# Side-chain substitutions in a minibinder against an HNH endonuclease

Target, an HNH endonuclease from Actinomycetes (possibly a single domain): MVSANVLAQFTRRPPPPGERCELCGEPLPEEHRHLVDTARRSLKCSCPPCHLLFTRPGAGQGRFRAVPDRYLTDPDFTLDGEGWNRLQIPVGLAFFFRNSALDRFAAFYPSPAGATESELDPATWDAVIGSTRLAGLLEDDVEALLLHAERDRPATCTLVPIDVCYELVGRMRLHWKGFDGGSEARAALAEFFDRVASRARPLPAAAGTESARTPGGAP

Starting minibinder, 66 residues: NKAAREYYLDVEERFEAFELAAYEFVEAAEETGDVSEELLKLVKKKHREFKGDYENVKYVFFRYLA

This is the structural model for those sequences.
């Protein structure tokens, strides 16, 4: 039941073009920022000033939270084929986020119905993903970890704004054909991940891998 | 009616969250000086406009629909 409510959040159609800020009514460009409405578990379109007001945690008593605009990778992230298989994701893609109201993580993958929650137990998620540097940086409700595996390539994990996941699901629903999604869905997915990769910035190398010693200096 | 009341309460809840967030933002920005005068004026302008919209919804609801 709880998972169904989170799933419903990701099965809604994207907003139509020509939207207005849902706080102040300002007309918005086709590409715009969003807030999470924590009471209704939905996205709200927002203009830049209204978005800015809710970037501070707890603003307006926590009713709205601004979706951040950061994309992060971890150059030390690895997930081999065994680790990927333990996640039991039937397609090469999943997203993972923390729902603060439920105080737990959830994982989803695209499907013809929009998104389907993974049936993987929480301990396996914690073991594979939860100990990563990116998971430690993830802001509840407004960011997600986007996992992507392609044949013959290492899996990737990118910390993304949550509204990016809404876009992904919407694009998959638009292009999904047949049982396995079809070539249009795969092309749309590749294009989407190219855009994500172009936006992403790597974390600094972990202290134990490159900069554990300061050359010639003391702290 | 029920639908009108639900709409009014939703507008009220959104405005109250906005007003509190706007007040907190303006106080912090004036205290630190880290925000441009143009942005401060824009936030104050948006607050006045939303307040006007809220007051109009409230007036219509209680005058005609409550």
């Amino acid at each position: 039941m709880v998972s169904a409510n989170v799933l419903a959040q990701f099965t809604r159609r994207p907003p139509p073009p020509g939207e207005r800020c849902e706080l102040c009514g300002e007309p918005l460009p086709e590409e715009h920022r969003h807030l999470v409405d924590t009471a209704r578990r939905s996205l709200k379109c927002s203009c830049p000033p209204c978005h800015l007001l809710f970037t501070r945690p707890g603003a307006g008593q926590g009713r709205f939270r601004a979706v951040p605009d950061r994309y992060l990778t971890d150059p030390d992230f690895t997930l081999d084929g065994e680790g990927w298989n333990r996640l039991q994701i039937p397609v090469g893609l999943a997203f993972f986020f923390r729902n603060s109201a439920l105080d737990r993580f959830a994982a989803f993958y695209p499907s013809p119905a929009g998104a389907t929650e993974s049936e993987l137990d929480p301990a396996t998620w914690d073991a594979v993903i939860g100990s990563t540097r990116l998971a430690g940086l993830l802001e509840d409700d407004v960011e997600a970890l986007l996992l992507h595996a392609e044949r013959d390539r290492p899996a990737t994990c990118t910390l993304v704004p949550i509204d990016v996941c809404y876009e992904l699901v919407g694009r998959m629903r638009l292009h999904w054909k047949g049982f396995d999604g079809g070539s249009e869905a795969r092309a749309a997915l590749a294009e989407f991940f190219d855009r994500v990769a172009s936006r992403a910035r790597p974390l600094p190398a972990a202290a134990g891998t490159e900069s554990a010693r300061t050359p010639g200096g003391a702290p | 009616n029920k639908a009108a009341r639900e709409y009014y309460l939703d507008v009220e809840e959104r405005f109250e969250a906005f007003e509190l967030a706007a007040y907190e933002f303006v106080e912090a920005a004036e205290e630190t000086g880290d925000v441009s005068e143009e942005l401060l004026k824009l936030v104050k302008k948006k607050h006045r406009e939303f307040k006007g919209d809220y007051e109009n919804v409230k007036y219509v609801f209680f005058r005609y629909l409550a």

The binder lays two helices across a hydrophobic patch formed by target L23, C24, P49, C50, L52, L53, F54 and F64. Around it lie the target's charged E26, R40, R56 and R63. Every structure and binding effect here is computed, not measured. Each round modifies the template, the best design so far.

## Helix 1 and the central patch

Round 1 makes the substitution F25M, replacing a ring that rests on target L52 and L53. The variant ranks lower and is set aside. It has no reliable pose, but flexible methionine may fit these leucines less snugly.

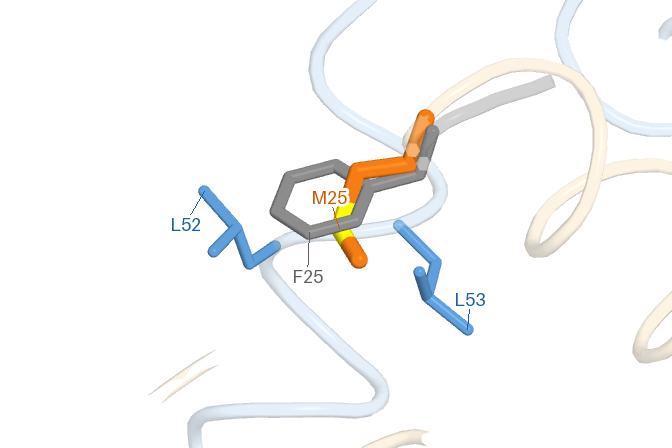
F25M overlaid on the template's pose near target L52 and L53, with the old side chain gray, the new one orange and target residues blue. Each close-up shows one of several predicted models, with close polar atoms joined by dashes; the text follows the consensus of the predictions, so the two can differ.

Round 2 combines E13Y and A21D. Binder E13 forms salt bridges with target R40 and R63, while A21 tucks against target F54 and A59. The predicted effect is strongly negative. The binder cannot be placed with confidence, and either the lost charge pairing or a carboxylate in a tight, nonpolar space could be responsible.

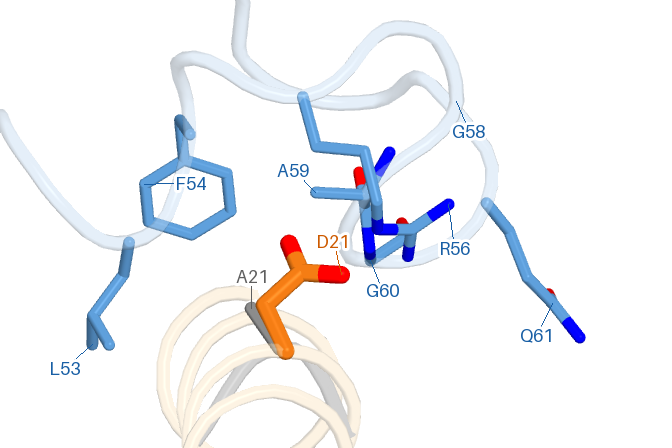
A21D overlaid on the template's pose, with target L53, F54, R56 and A59.

Round 3 tries D10L, where the aspartate pairs with target R40. The calculation heavily disfavors it, so the starting design remains the template. No dependable pose emerges; plausibly, leucine is a poor neighbor for this charged edge.

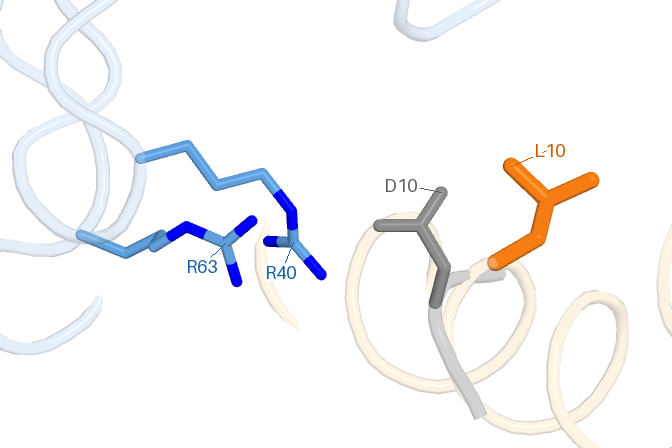
D10L overlaid on the template's pose beside target R40 and R63.

## Helix 2 and the binder's ends

Round 4 brings L39D and K46R to helix 2. Binder L39 touches target L52, and K46 lies along target C24, C47 and P49 while pairing with E26. This variant ranks higher and becomes the template.

Binder D39 still touches target L52, and R46 keeps the salt bridge while adding a hydrogen bond to the backbone of target C24. Arginine's broad guanidinium group may suit that double role, though neither substitution is tested alone. The pose also shifts: binder R14 moves its hydrogen bond from the backbone of target E22 to that of L23, and binder D10 parts from target R40, so that bridge appears dispensable in this pose.

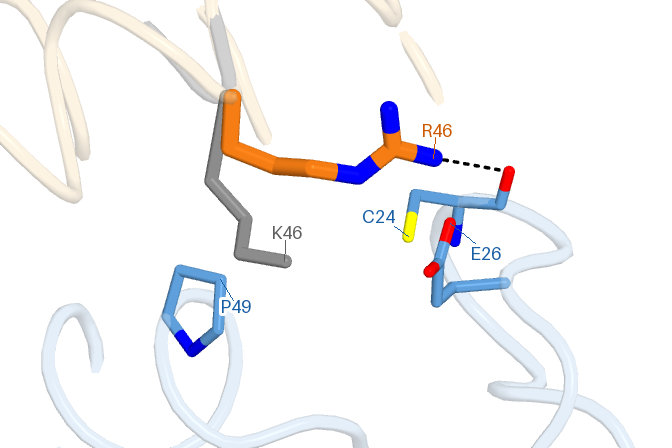
K46R with target C24, E26 and P49, the old binder overlaid on the new pose.

Round 5 makes V60I farther along helix 2, where valine meets target V6 and F10. The ranking is essentially unchanged, and the template keeps valine. Isoleucine retains only the contact with target V6, so its extra carbon seems to add nothing useful.

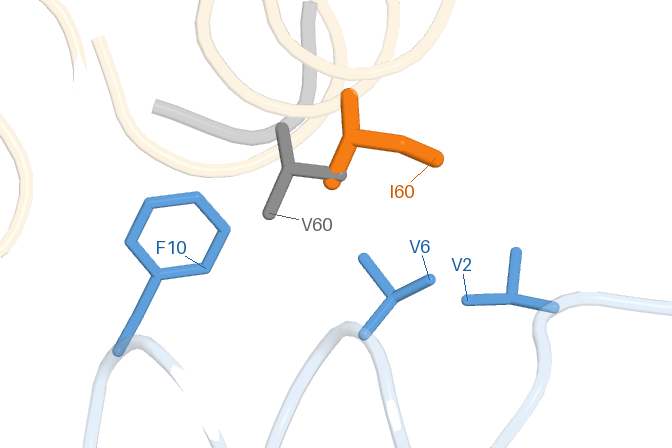
V60I beside target V2, V6 and F10.

Round 6 tests N1Y at the binder's N terminus, which has no persistent contact with the target. The change is computed to be unfavorable and is dropped. Tyrosine finds no lasting partner either, leaving the result unexplained by contacts.

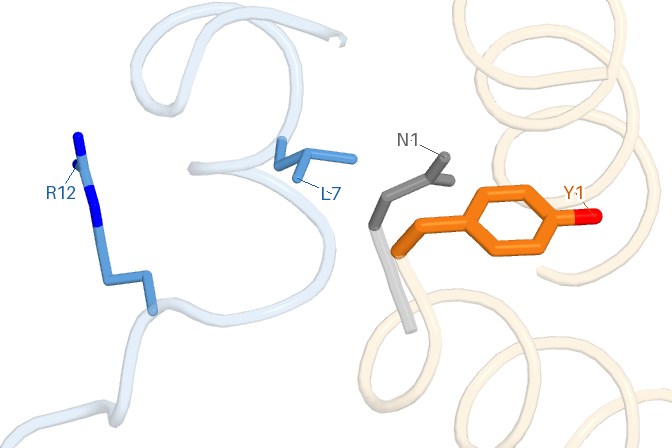
N1Y with target L7 and R12.

## Both helices across the patch

Round 7 pairs A17W with R46W. Binder A17, on helix 1, touches target F64, while R46 engages target C24, E26 and P49. Together they are predicted to diminish binding, and neither is kept. Binder W17 reaches target G60, R63 and F64, and W46 covers the arginine's site without its salt bridge or hydrogen bond. Those polar losses may outweigh the added packing, but the two effects cannot be separated.

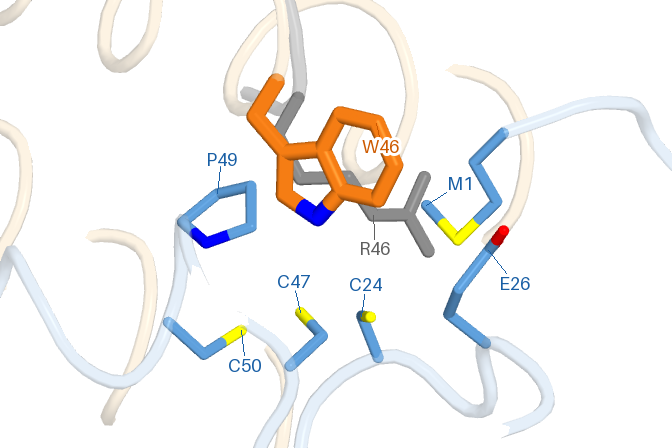
R46W among target C24, E26, C47 and P49.

Round 8 introduces E24K and F25E on helix 1. Binder E24 hydrogen-bonds to the backbone of target G60, and F25 covers target L52 and L53. The pair ranks far lower and is discarded. With no trustworthy pose, two explanations remain open: glutamate suits the leucines poorly, and lysine may be repelled by target R56.

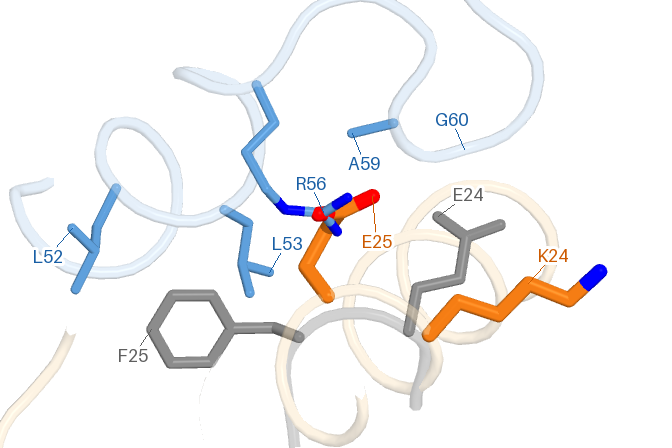
E24K and F25E overlaid on the template's pose near target L52, L53, R56 and G60.

Round 9 makes F50L, removing a helix 2 ring that sits on target L23 and C24. The calculation strongly disfavors it, and phenylalanine stays. The variant's placement is uncertain, but since leucine is also hydrophobic, the ring's size or flat shape probably matters.

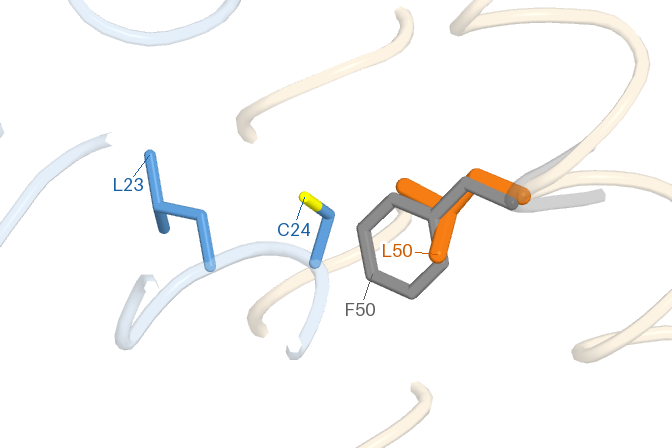
F50L beside target L23 and C24.

## The target's N-terminal helix

Round 10 combines V60F and F61Y. Both original residues touch target F10, and the valine also meets target V6. The predicted effect is positive, and both substitutions enter the template. Binder F60 now lies against target L7 and F10, Y61 meets target L7, and binder Y7 gains target L7 and A8. Broader packing on this helix may explain the gain, which belongs to the pair.

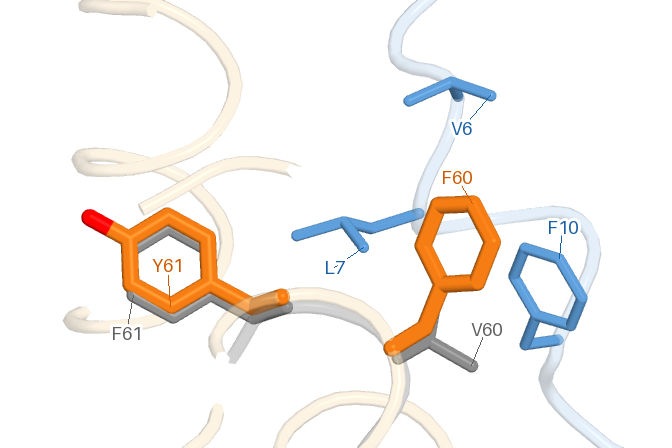
V60F and F61Y with target V6, L7 and F10.

Round 11 tries F60I, exchanging the ring that rests on target L7 and F10. Predicted binding holds level, so the template stands. Isoleucine reaches the same residues, and binder N1 and L65 pick up target V2. An aromatic residue seems unnecessary at this position.

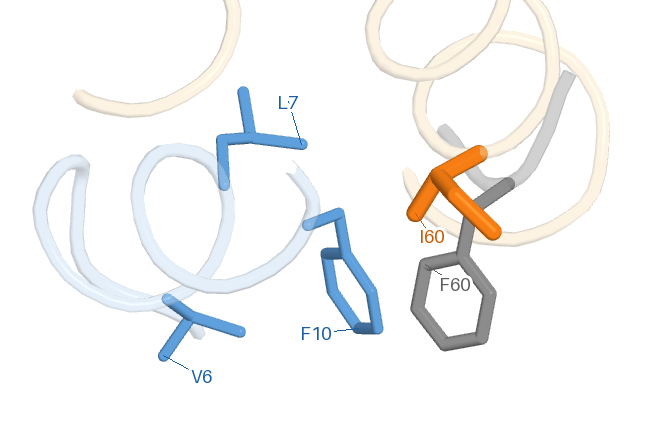
F60I beside target V6, L7 and F10.

Round 12 repeats F60I alongside Y7F on helix 1, where tyrosine touches target N5, L7 and A8. The calculation has no clear preference, and the template is retained. Binder F7 contacts target A4, L7 and A8, while I60 again meets target L7 and F10. The tyrosine hydroxyl appears to contribute little.

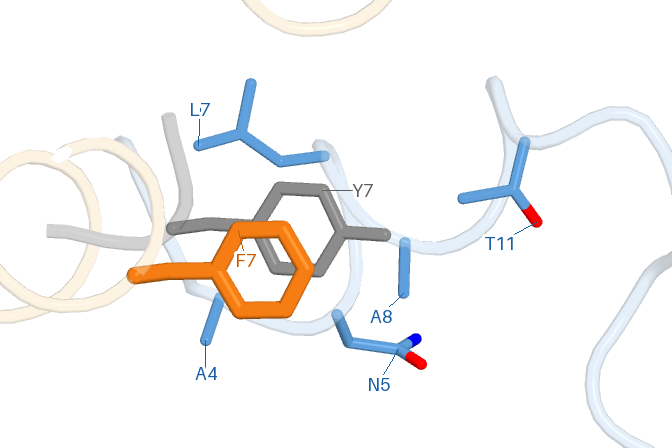
Y7F with target A4, N5, L7 and A8.

## The rim of the patch

Round 13 makes R46M. Here the arginine lies against target C24 and P49 and pairs with E26, although it also approaches the target's positive R12 and R13. The substitution is computed to be highly unfavorable and is not kept. Methionine still touches target C24 and P49, but the salt bridge disappears, as do contacts made by binder Y7 and E49. This single change suggests that pairing with target E26 is worth more than relief from the nearby like charges.

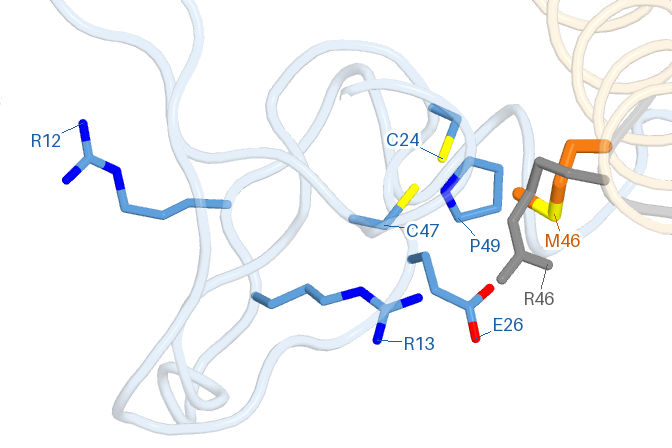
R46M among target R12, R13, C24, E26 and P49.

Round 14 tests F25L and F60L, replacing the ring on target L52 and L53 and the ring on target L7 and F10. The variant ranks about even with the template, which stays. Binder L25 holds both target leucines, whereas L60 has no stable contact, and binder Y7 and A22 lose some packing. A branched hydrophobic side chain can apparently stand in for binder F25, and position 60 again looks tolerant.

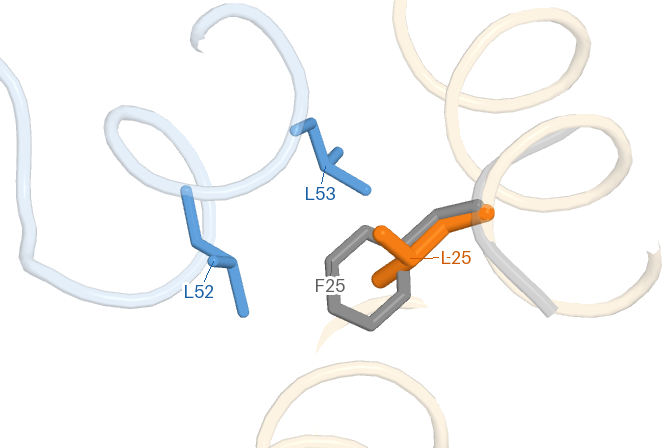
F25L against target L52 and L53.

Round 15 makes A17I, where alanine touches only target F64. It is predicted to boost binding and is carried forward. Isoleucine reaches target F54, R63 and F64, probably filling space that alanine leaves open. The pose shifts too: binder V43 gains target L52 and R46 regains its hydrogen bond to target C24, while binder Y7 leaves target L7 and A8, and binder A22 leaves target L53.

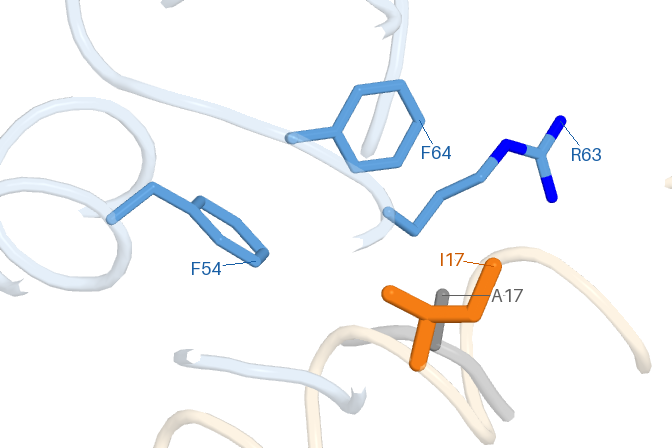
A17I with target F54, R63 and F64.

## The whole interface

The round 15 design is the best overall. It carries A17I, L39D, K46R, V60F and F61Y, ranks far higher than the start, and has a confidently predicted interface.

Its sequence: NKAAREYYLDVEERFEIFELAAYEFVEAAEETGDVSEEDLKLVKKRHREFKGDYENVKYFYFRYLA

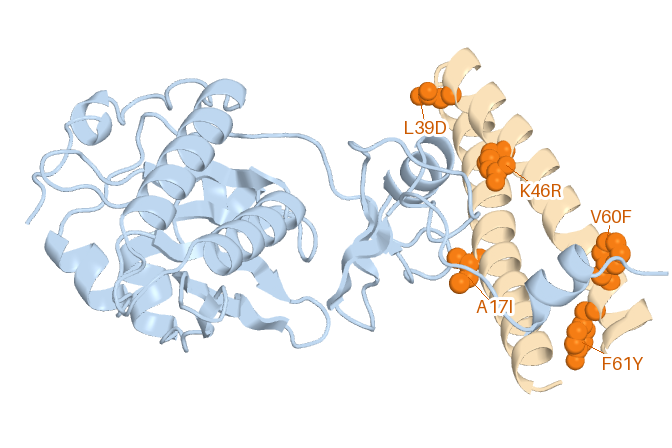
The final complex, with the target pale blue, the binder pale orange and side chains that differ from the start as orange spheres.

The predictions favor well-fitted hydrophobic side chains over the central patch: isoleucine at binder position 17, phenylalanine at 50, and phenylalanine or perhaps leucine at 25. Binder F18 also sits on the patch but is never varied. At the rim, they favor arginine at binder position 46, where it reaches both target E26 and the backbone of C24.

The binder's acidic D10, E13 and E24 and its small A21 are best retained, although only D10 is tested alone, and in an earlier pose. Toward the target's N-terminal helix the calculation is more permissive, accepting several hydrophobic residues at binder position 60 alongside Y61, and either tyrosine or phenylalanine at 7.

The predictions argue against an uncharged residue at binder position 46, leucine at 10 or 50, methionine at 25 and tyrosine at 1. On the weaker evidence of paired substitutions, they also disfavor carboxylates at 21 and 25, which face the target's hydrophobic patch.